Designing a minibinder against an Algibacter DUF4377 protein

The target is a DUF4377 domain-containing protein from Algibacter.

Target sequence: MSCLQVKESPDDKNWSNFYSQIEGFDYEPGYLYTIEVRIEDIPEDQIVADGSSIKYILKTVIAKKQDKRLTINDIWVLETIDGQPVIEIFEKLPYLEVQLSSNSYLGNDGCNNFNGKLEAIEDKLVTFGSLVSTKMACPNQDLSLKFLENLRNSNEYMVEKGMLTLLKDSNVLLTFKKTD

Starting binder: LRDFKPGETPTLYARALRVSLGRIRFLLGRLLEDAPRMSPEAVREQAADIASRYRDYRAAKAR

A model of the two together, with the target as the first chain:
Amino acid sequence: MSCLQVKESPDDKNWSNFYSQIEGFDYEPGYLYTIEVRIEDIPEDQIVADGSSIKYILKTVIAKKQDKRLTINDIWVLETIDGQPVIEIFEKLPYLEVQLSSNSYLGNDGCNNFNGKLEAIEDKLVTFGSLVSTKMACPNQDLSLKFLENLRNSNEYMVEKGMLTLLKDSNVLLTFKKTD
Amino acid sequence: LRDFKPGETPTLYARALRVSLGRIRFLLGRLLEDAPRMSPEAVREQAADIASRYRDYRAAKAR
Repeated sequence: MSCLQVKESPDDKNWSNFYSQIEGFDYEPGYLYTIEVRIEDIPEDQIVADGSSIKYILKTVIAKKQDKRLTINDIWVLETIDGQPVIEIFEKLPYLEVQLSSNSYLGNDGCNNFNGKLEAIEDKLVTFGSLVSTKMACPNQDLSLKFLENLRNSNEYMVEKGMLTLLKDSNVLLTFKKTD
Repeated sequence: LRDFKPGETPTLYARALRVSLGRIRFLLGRLLEDAPRMSPEAVREQAADIASRYRDYRAAKAR
């Protein structure tokens, strides 16, 4: 299933969640659209409980372009650090969530929660900004710190078949699988 | 996003982001594991975030 996000200006960095249906708009996940939409009143006798008094009708699809960056917007459970599997090591596997709606990232390093700003995202390039983290004592602290170090040092990403790979200068630093 | 009025024909930029119940289950499970070590305020904030995601999931399913 998908939720729609919209904005009025191409220069706006912020997207708004859009909960209304746009009649006649059949959209695909992974695409950016430019659309013209007509706004109409809903006749009073057709307004449902908790429903809007206006409706949105697709008038024109001006543009449709694939945006591969949208695939990173997910929850990713860690599989490897520097090519070494971690599933047998951590009691709770580290995870990363990337949130394109707020240009942010967050997760858990197997012990402590962290969050930060996603400073840049392109088709193959990513920049994880400075993070803040909770500070509990941890059984696998060295490996948790290596995970966070590799995350911050990453500058390239790939998403293939439900796997996220983070790289630095073509060297694989981290791999992840989707949760679902 | 501004309030639109009937009769307008705005141009919108749109994208679709995937929502899933599996992500919500994952986050809730992790919250329950971590809650004994969290402040009550932090628990409430994360629970509110998960509830918001569930509302988005329910809205998408109803369409």

All structures and binding changes described here are computed predictions, not experimental observations.

Will R2W+A14Y let the binder engage the target more strongly than the starting design, our first reference? No, it is predicted to bind about as strongly. On the binder's strand, position 14 keeps its backbone hydrogen bond to target Y33, while the tyrosine reaches a hydrophobic patch including L4, V6, F25 and I35. In the opening loop, W2 trades a salt bridge with target E8 for contact with V6, F18 and Y56, and binder L1 loses V6 and F18. Gains and losses may cancel, and the reference stays.

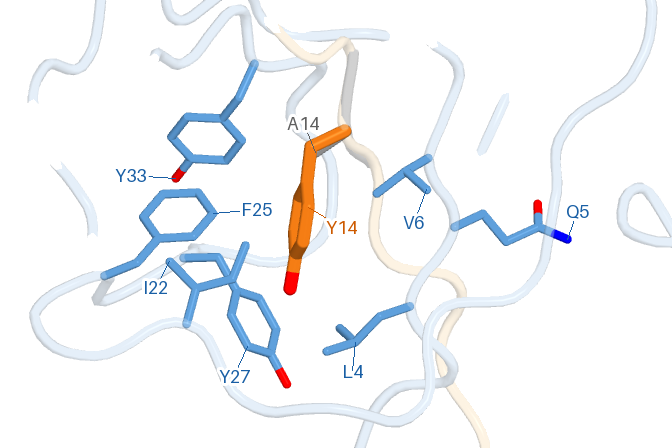
A14Y near target L4, V6, F25 and Y33, with the old side chain gray, the new one orange and target residues blue. Throughout, dashed lines are the polar contacts of just the one model drawn; the description keeps to bonds found in a majority of the models.

Does L17F+R30V improve complementarity with the target? No, predicted binding is essentially unchanged. On the strand, F17 keeps the backbone bond to target C3 and contact with Q5, exchanging N73 for contacts with C3, L4 and N17. In the first helix, V30 still touches target Y95 but cannot make arginine's hydrogen bond to the L93 backbone. Neither mutation is kept.

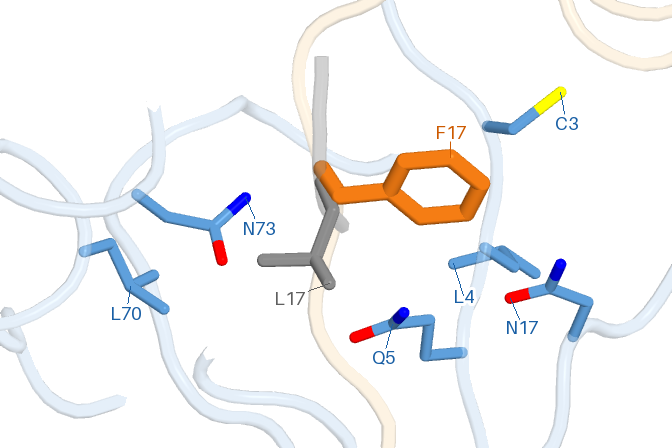
L17F beside target C3, L4, Q5 and N17.

Does P10V+L17K reduce the binder's affinity for the target? No, predicted affinity seems steady. Like proline, V10 in the loop bonds to the backbone of target V37 and rests against I39. K17 loses target N73 but keeps its backbone bond to C3 and lies along Q5. Preserved backbone pairing may explain the tolerance, and the reference stands.

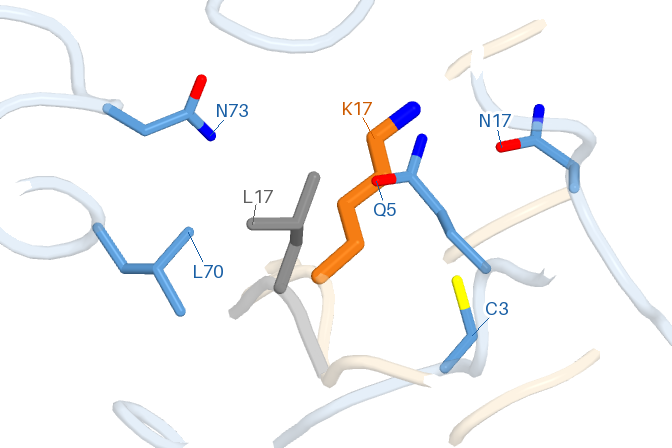
L17K with target C3, Q5 and N73.

Does the L12R+A60P variant retain, exceed or fall short of the reference's binding? It is predicted to fall far short, and is discarded. In the reference, binder L12 pairs with the backbone of target I35, and A60 in the second helix touches target M1. The variant has no reliable modelled placement, so its contacts cannot be read. A charge in place of a greasy strand residue could be costly, as could a helix-breaking proline, but the trial cannot separate them.

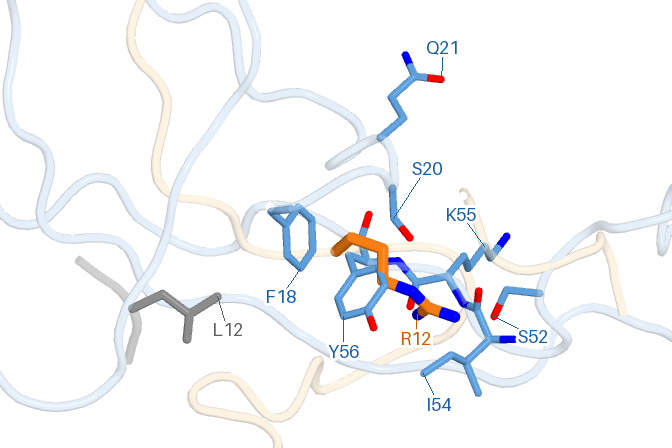
L12R, with the variant laid onto the reference pose, near target F18, I54 and Y56.

Suppose someone swapped in R15M+D56A: would that be an upgrade for binding? Yes, a predicted upgrade. On the strand, R15 touched target W15 and L70 and made a side-chain hydrogen bond to Q5. Methionine gives up that bond, keeps the backbone pairing, and settles among Q5, W15, L32, L70, L100 and S101, largely hydrophobic surroundings that plausibly suit an uncharged chain. Its neighbor A16 gains backbone bonds to target G30 and Y31. In the second helix, A56 loses aspartate's hydrogen bond to target Y19 but touches both Y19 and C3. Either mutation could be responsible, and both enter the new reference.

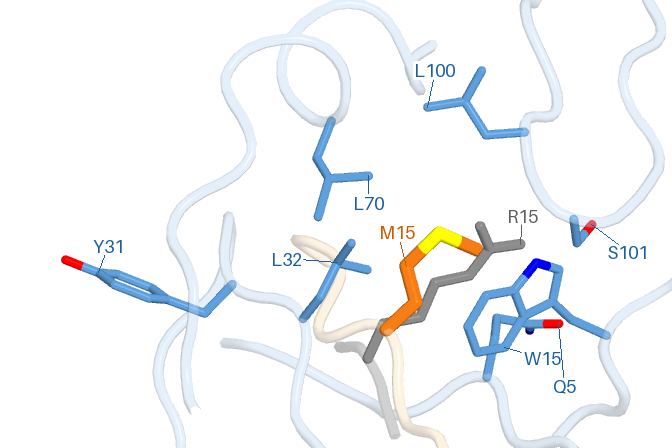
R15M among target Q5, W15, L32, L70, L100 and S101.

Will D3E make the binder hold the target more tightly? No, about as tightly, by prediction. Neither acid makes a lasting target contact from this loop position, so the extra length has little to act on. D3 stays.

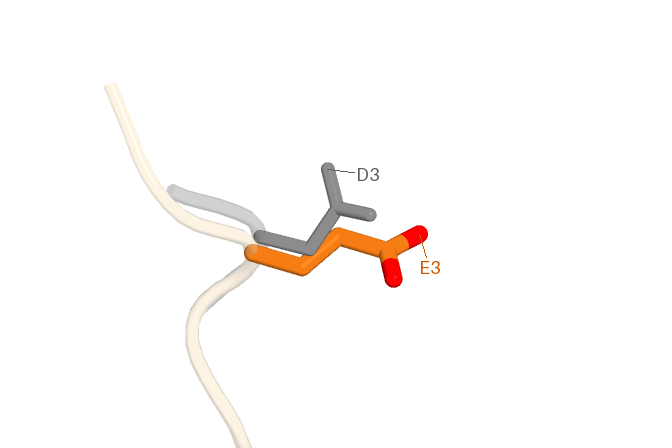
D3E, with no target residue close enough to be drawn.

Does A16L+R63W improve the fit at the interface? No, modelled binding worsens. Leucine reaches target S2, L4, Y27 and P29 and gains a backbone bond to Y27, but position 16 loses its pairing with G30 and Y31. At the binder's tail, W63 touches target S2 and P29, giving up the hydrogen bonds that R63 makes to the S2 and Y27 backbones in the reference. Added bulk seems a poor trade for these bonds, though either site could be to blame. Both mutations are dropped.

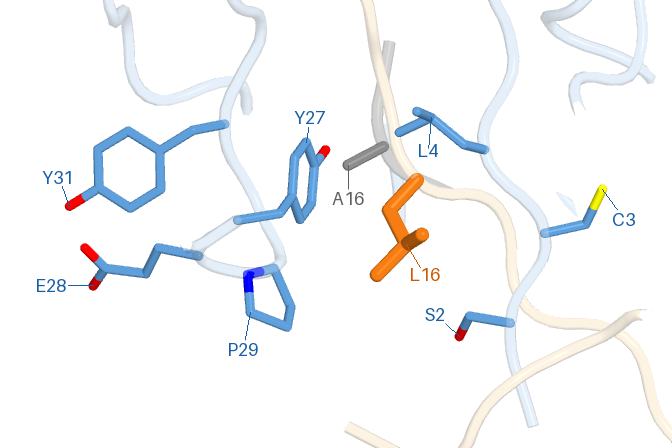
A16L near target S2, L4, Y27, P29 and Y31.

Does R63K lower affinity? No, the computed affinity holds steady. Lysine still lies against target Y27 and bonds to its backbone, losing the bond to S2. That bond therefore looks dispensable, and the reference is unchanged.

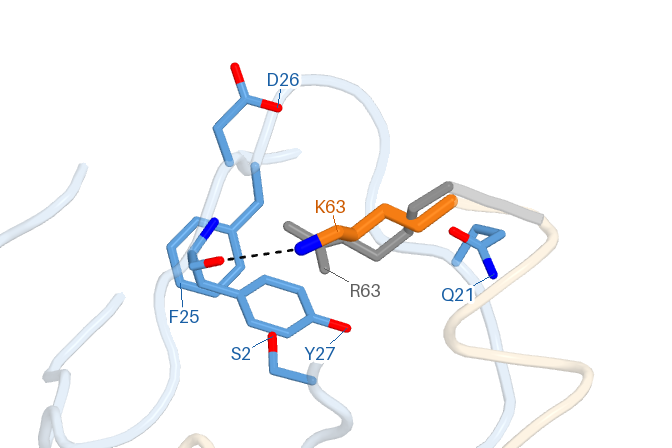
R63K near target S2 and Y27.

How does P10V+R23K compare with the reference? It retains the predicted binding. V10 again preserves the backbone bond to target V37, with slightly less side-chain contact. In the first helix, K23 reproduces arginine's salt bridge with target D74 and its contact with I75. These near-equivalent replacements are not adopted.

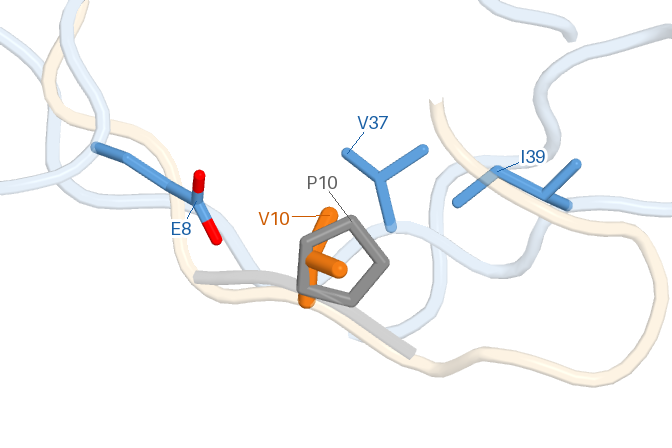
P10V beside target V37 and I39.

Would swapping in R23Y+R63L be an upgrade? No, a predicted downgrade. Y23 keeps target I75 and gains contact and a backbone bond with T179, but no longer engages D74. L63 abandons target S2 and Y27 and only grazes Q21. Both sites lose polar side-chain interactions, so either may account for the decline, and the reference remains.

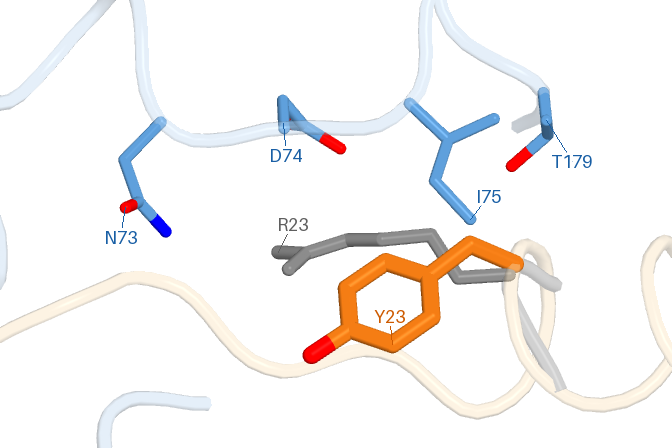
R23Y with target D74, I75 and T179.

Will A14R+L17R strengthen the binder's grip? No, it is predicted to bind far less strongly. Both strand positions keep their backbone bonds, but R14 puts a charge among target L4, V6, F18 and I35, while R17 exchanges L70 and N73 for Q5. Binder A16 also loses its pairing with target G30 and Y31. Since lysine was tolerated at 17 in an earlier background, burying the charge at 14 is the likelier cause, though this is an inference. The variant is set aside.

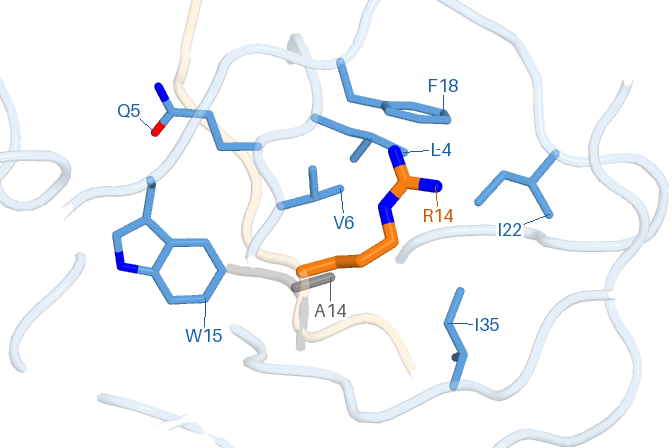
A14R amid target L4, V6, F18 and I35.

Does R23Q improve complementarity? Yes, predicted binding improves, and this lone mutation earns the credit. Glutamine replaces the salt bridge to target D74 with a hydrogen bond and keeps the I75 contact. Both Q23 and the neighboring G22 gain backbone bonds to target T179. Lysine had kept D74 without gaining T179, and tyrosine had gained T179 while losing D74. A shorter polar chain may let the start of the helix satisfy both. R23Q joins the reference.

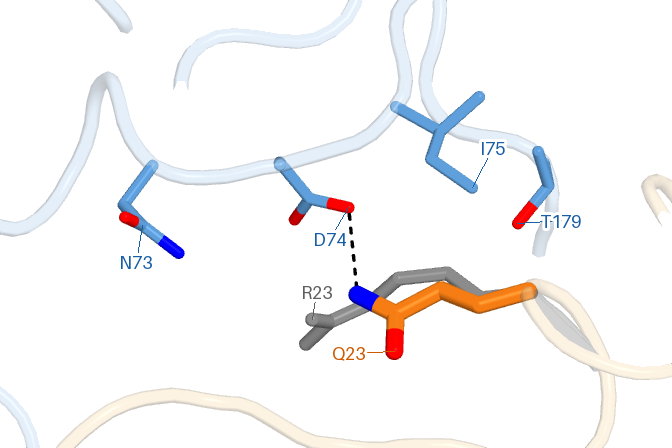
R23Q with target D74, I75 and T179.

Does G22S cost any affinity? No, predicted affinity seems level. Glycine bonds through its backbone to target T179 and D180, whereas serine touches both and hydrogen-bonds to T179. Binder S20 meanwhile loses its bond to D180. This looks like an even exchange, and G22 stays.

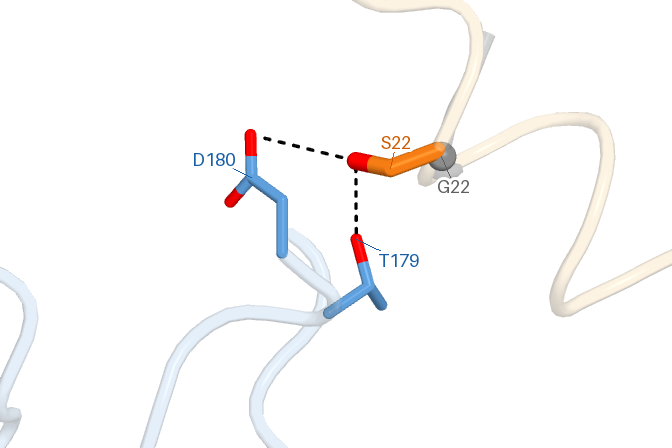
G22S beside target T179 and D180.

Does A14L+L28A match, beat or trail the reference? It matches it in the prediction. L14 keeps the backbone bond to target Y33 and reaches L4, V6, F25 and I35, although binder L12 loses side-chain contact with I35. Position 28, in the first helix, has no consistent target contact with either residue. As with tyrosine, the patch accepts a larger uncharged group without evident reward, and neither mutation is carried forward.

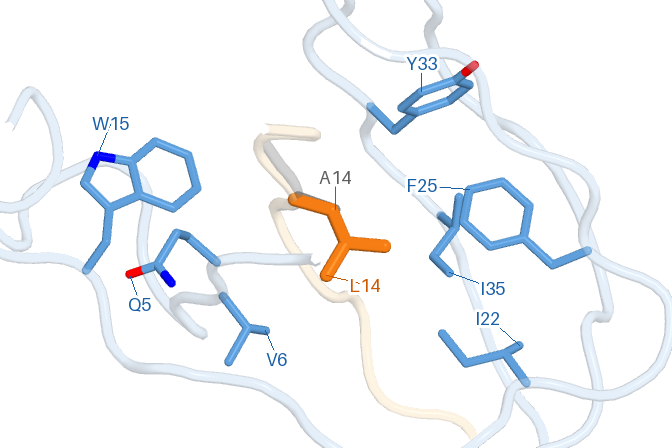
A14L near target V6, F25, Y33 and I35.

Suppose E8R+A56R were swapped in: would binding benefit? No, it is predicted to be more of a wash. The binder's loop position 8 bonds to target I39 through its backbone with either side chain. R56 keeps target C3 and Y19 and adds N17, so this site does not demand a small residue. Elsewhere, binder R2 loses its salt bridge to target E8, possibly offsetting any gain. The reference holds.

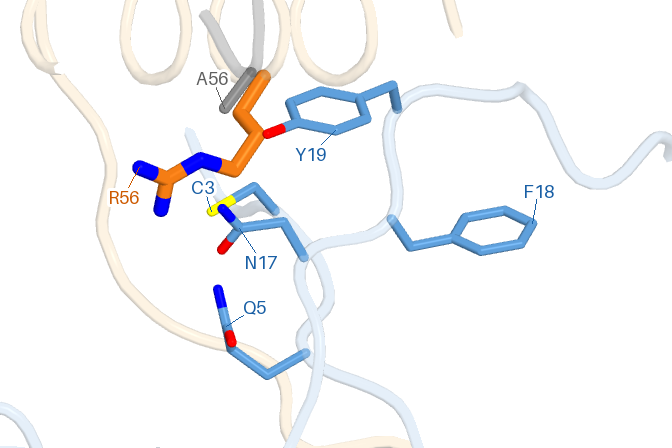
A56R with target C3, N17 and Y19.

Will V19Y let the binder engage the target more strongly? No, less strongly, according to the model. At the end of the binder's strand, valine nestles against target M1, S2 and C3. Tyrosine keeps the backbone bond to M1 and adds a hydrogen bond to Q5, but loses side-chain contact with M1 and S2. Binder G22 also loses its bond to target T179. The ring probably fits this corner less well, and V19 is retained.

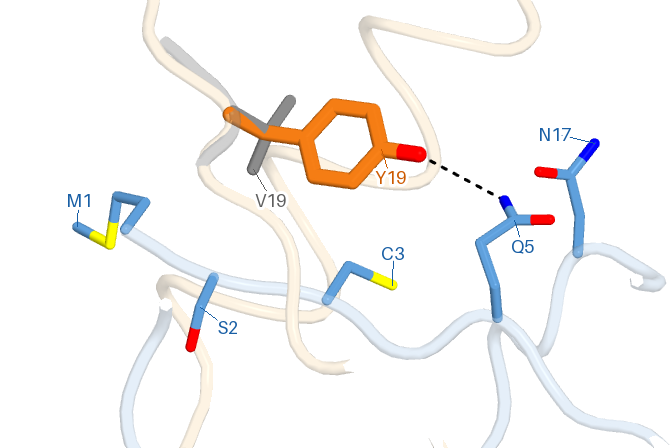
V19Y near target M1, S2, C3 and Q5.

The best design overall carries R15M+R23Q+D56A. It is predicted to bind far better than the start, with a confidently modelled interface.

Final binder: LRDFKPGETPTLYAMALRVSLGQIRFLLGRLLEDAPRMSPEAVREQAADIASRYRAYRAAKAR

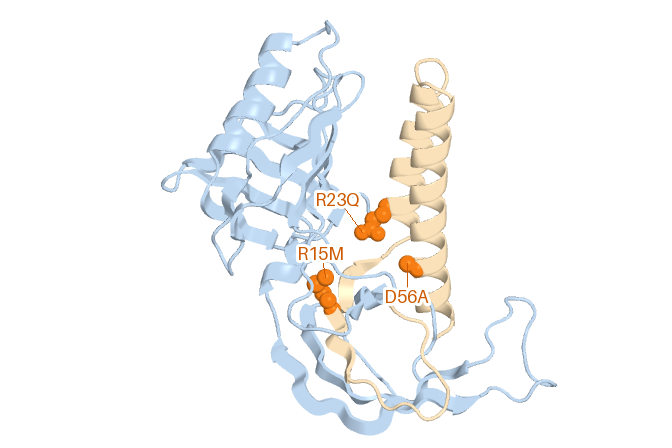
The final complex, with the target pale blue, the binder pale orange and the side chains that differ from the start as orange spheres.

What does this target want from a binder? The predictions favor extensive backbone pairing, with binder positions 7, 8, 10, 12, 14 and 16 following the target from I39 to G30, and positions 13, 15, 17 and 19 following it from K7 to M1. Along this stretch they favor leucine at 12, an uncharged residue at 14, methionine at 15 (tested together with alanine at 56), alanine at 16 and compact valine at 19. In the first helix, they favor neutral, polar glutamine at 23, engaging target D74 and T179. Binder F26 against target I75, V77 and Y95, and Y13 against target W15, also contribute to the modelled interface, though neither was varied. Arginine or lysine suits position 63, while 3, 10, 17, 22 and 56 allow some latitude.

The predictions argue against tyrosine at 19. Less certainly, because these mutations came in pairs, they also discourage arginine at 12 or 14, bulk at 16, tyrosine at 23, proline at 60 and a hydrophobic residue at 63.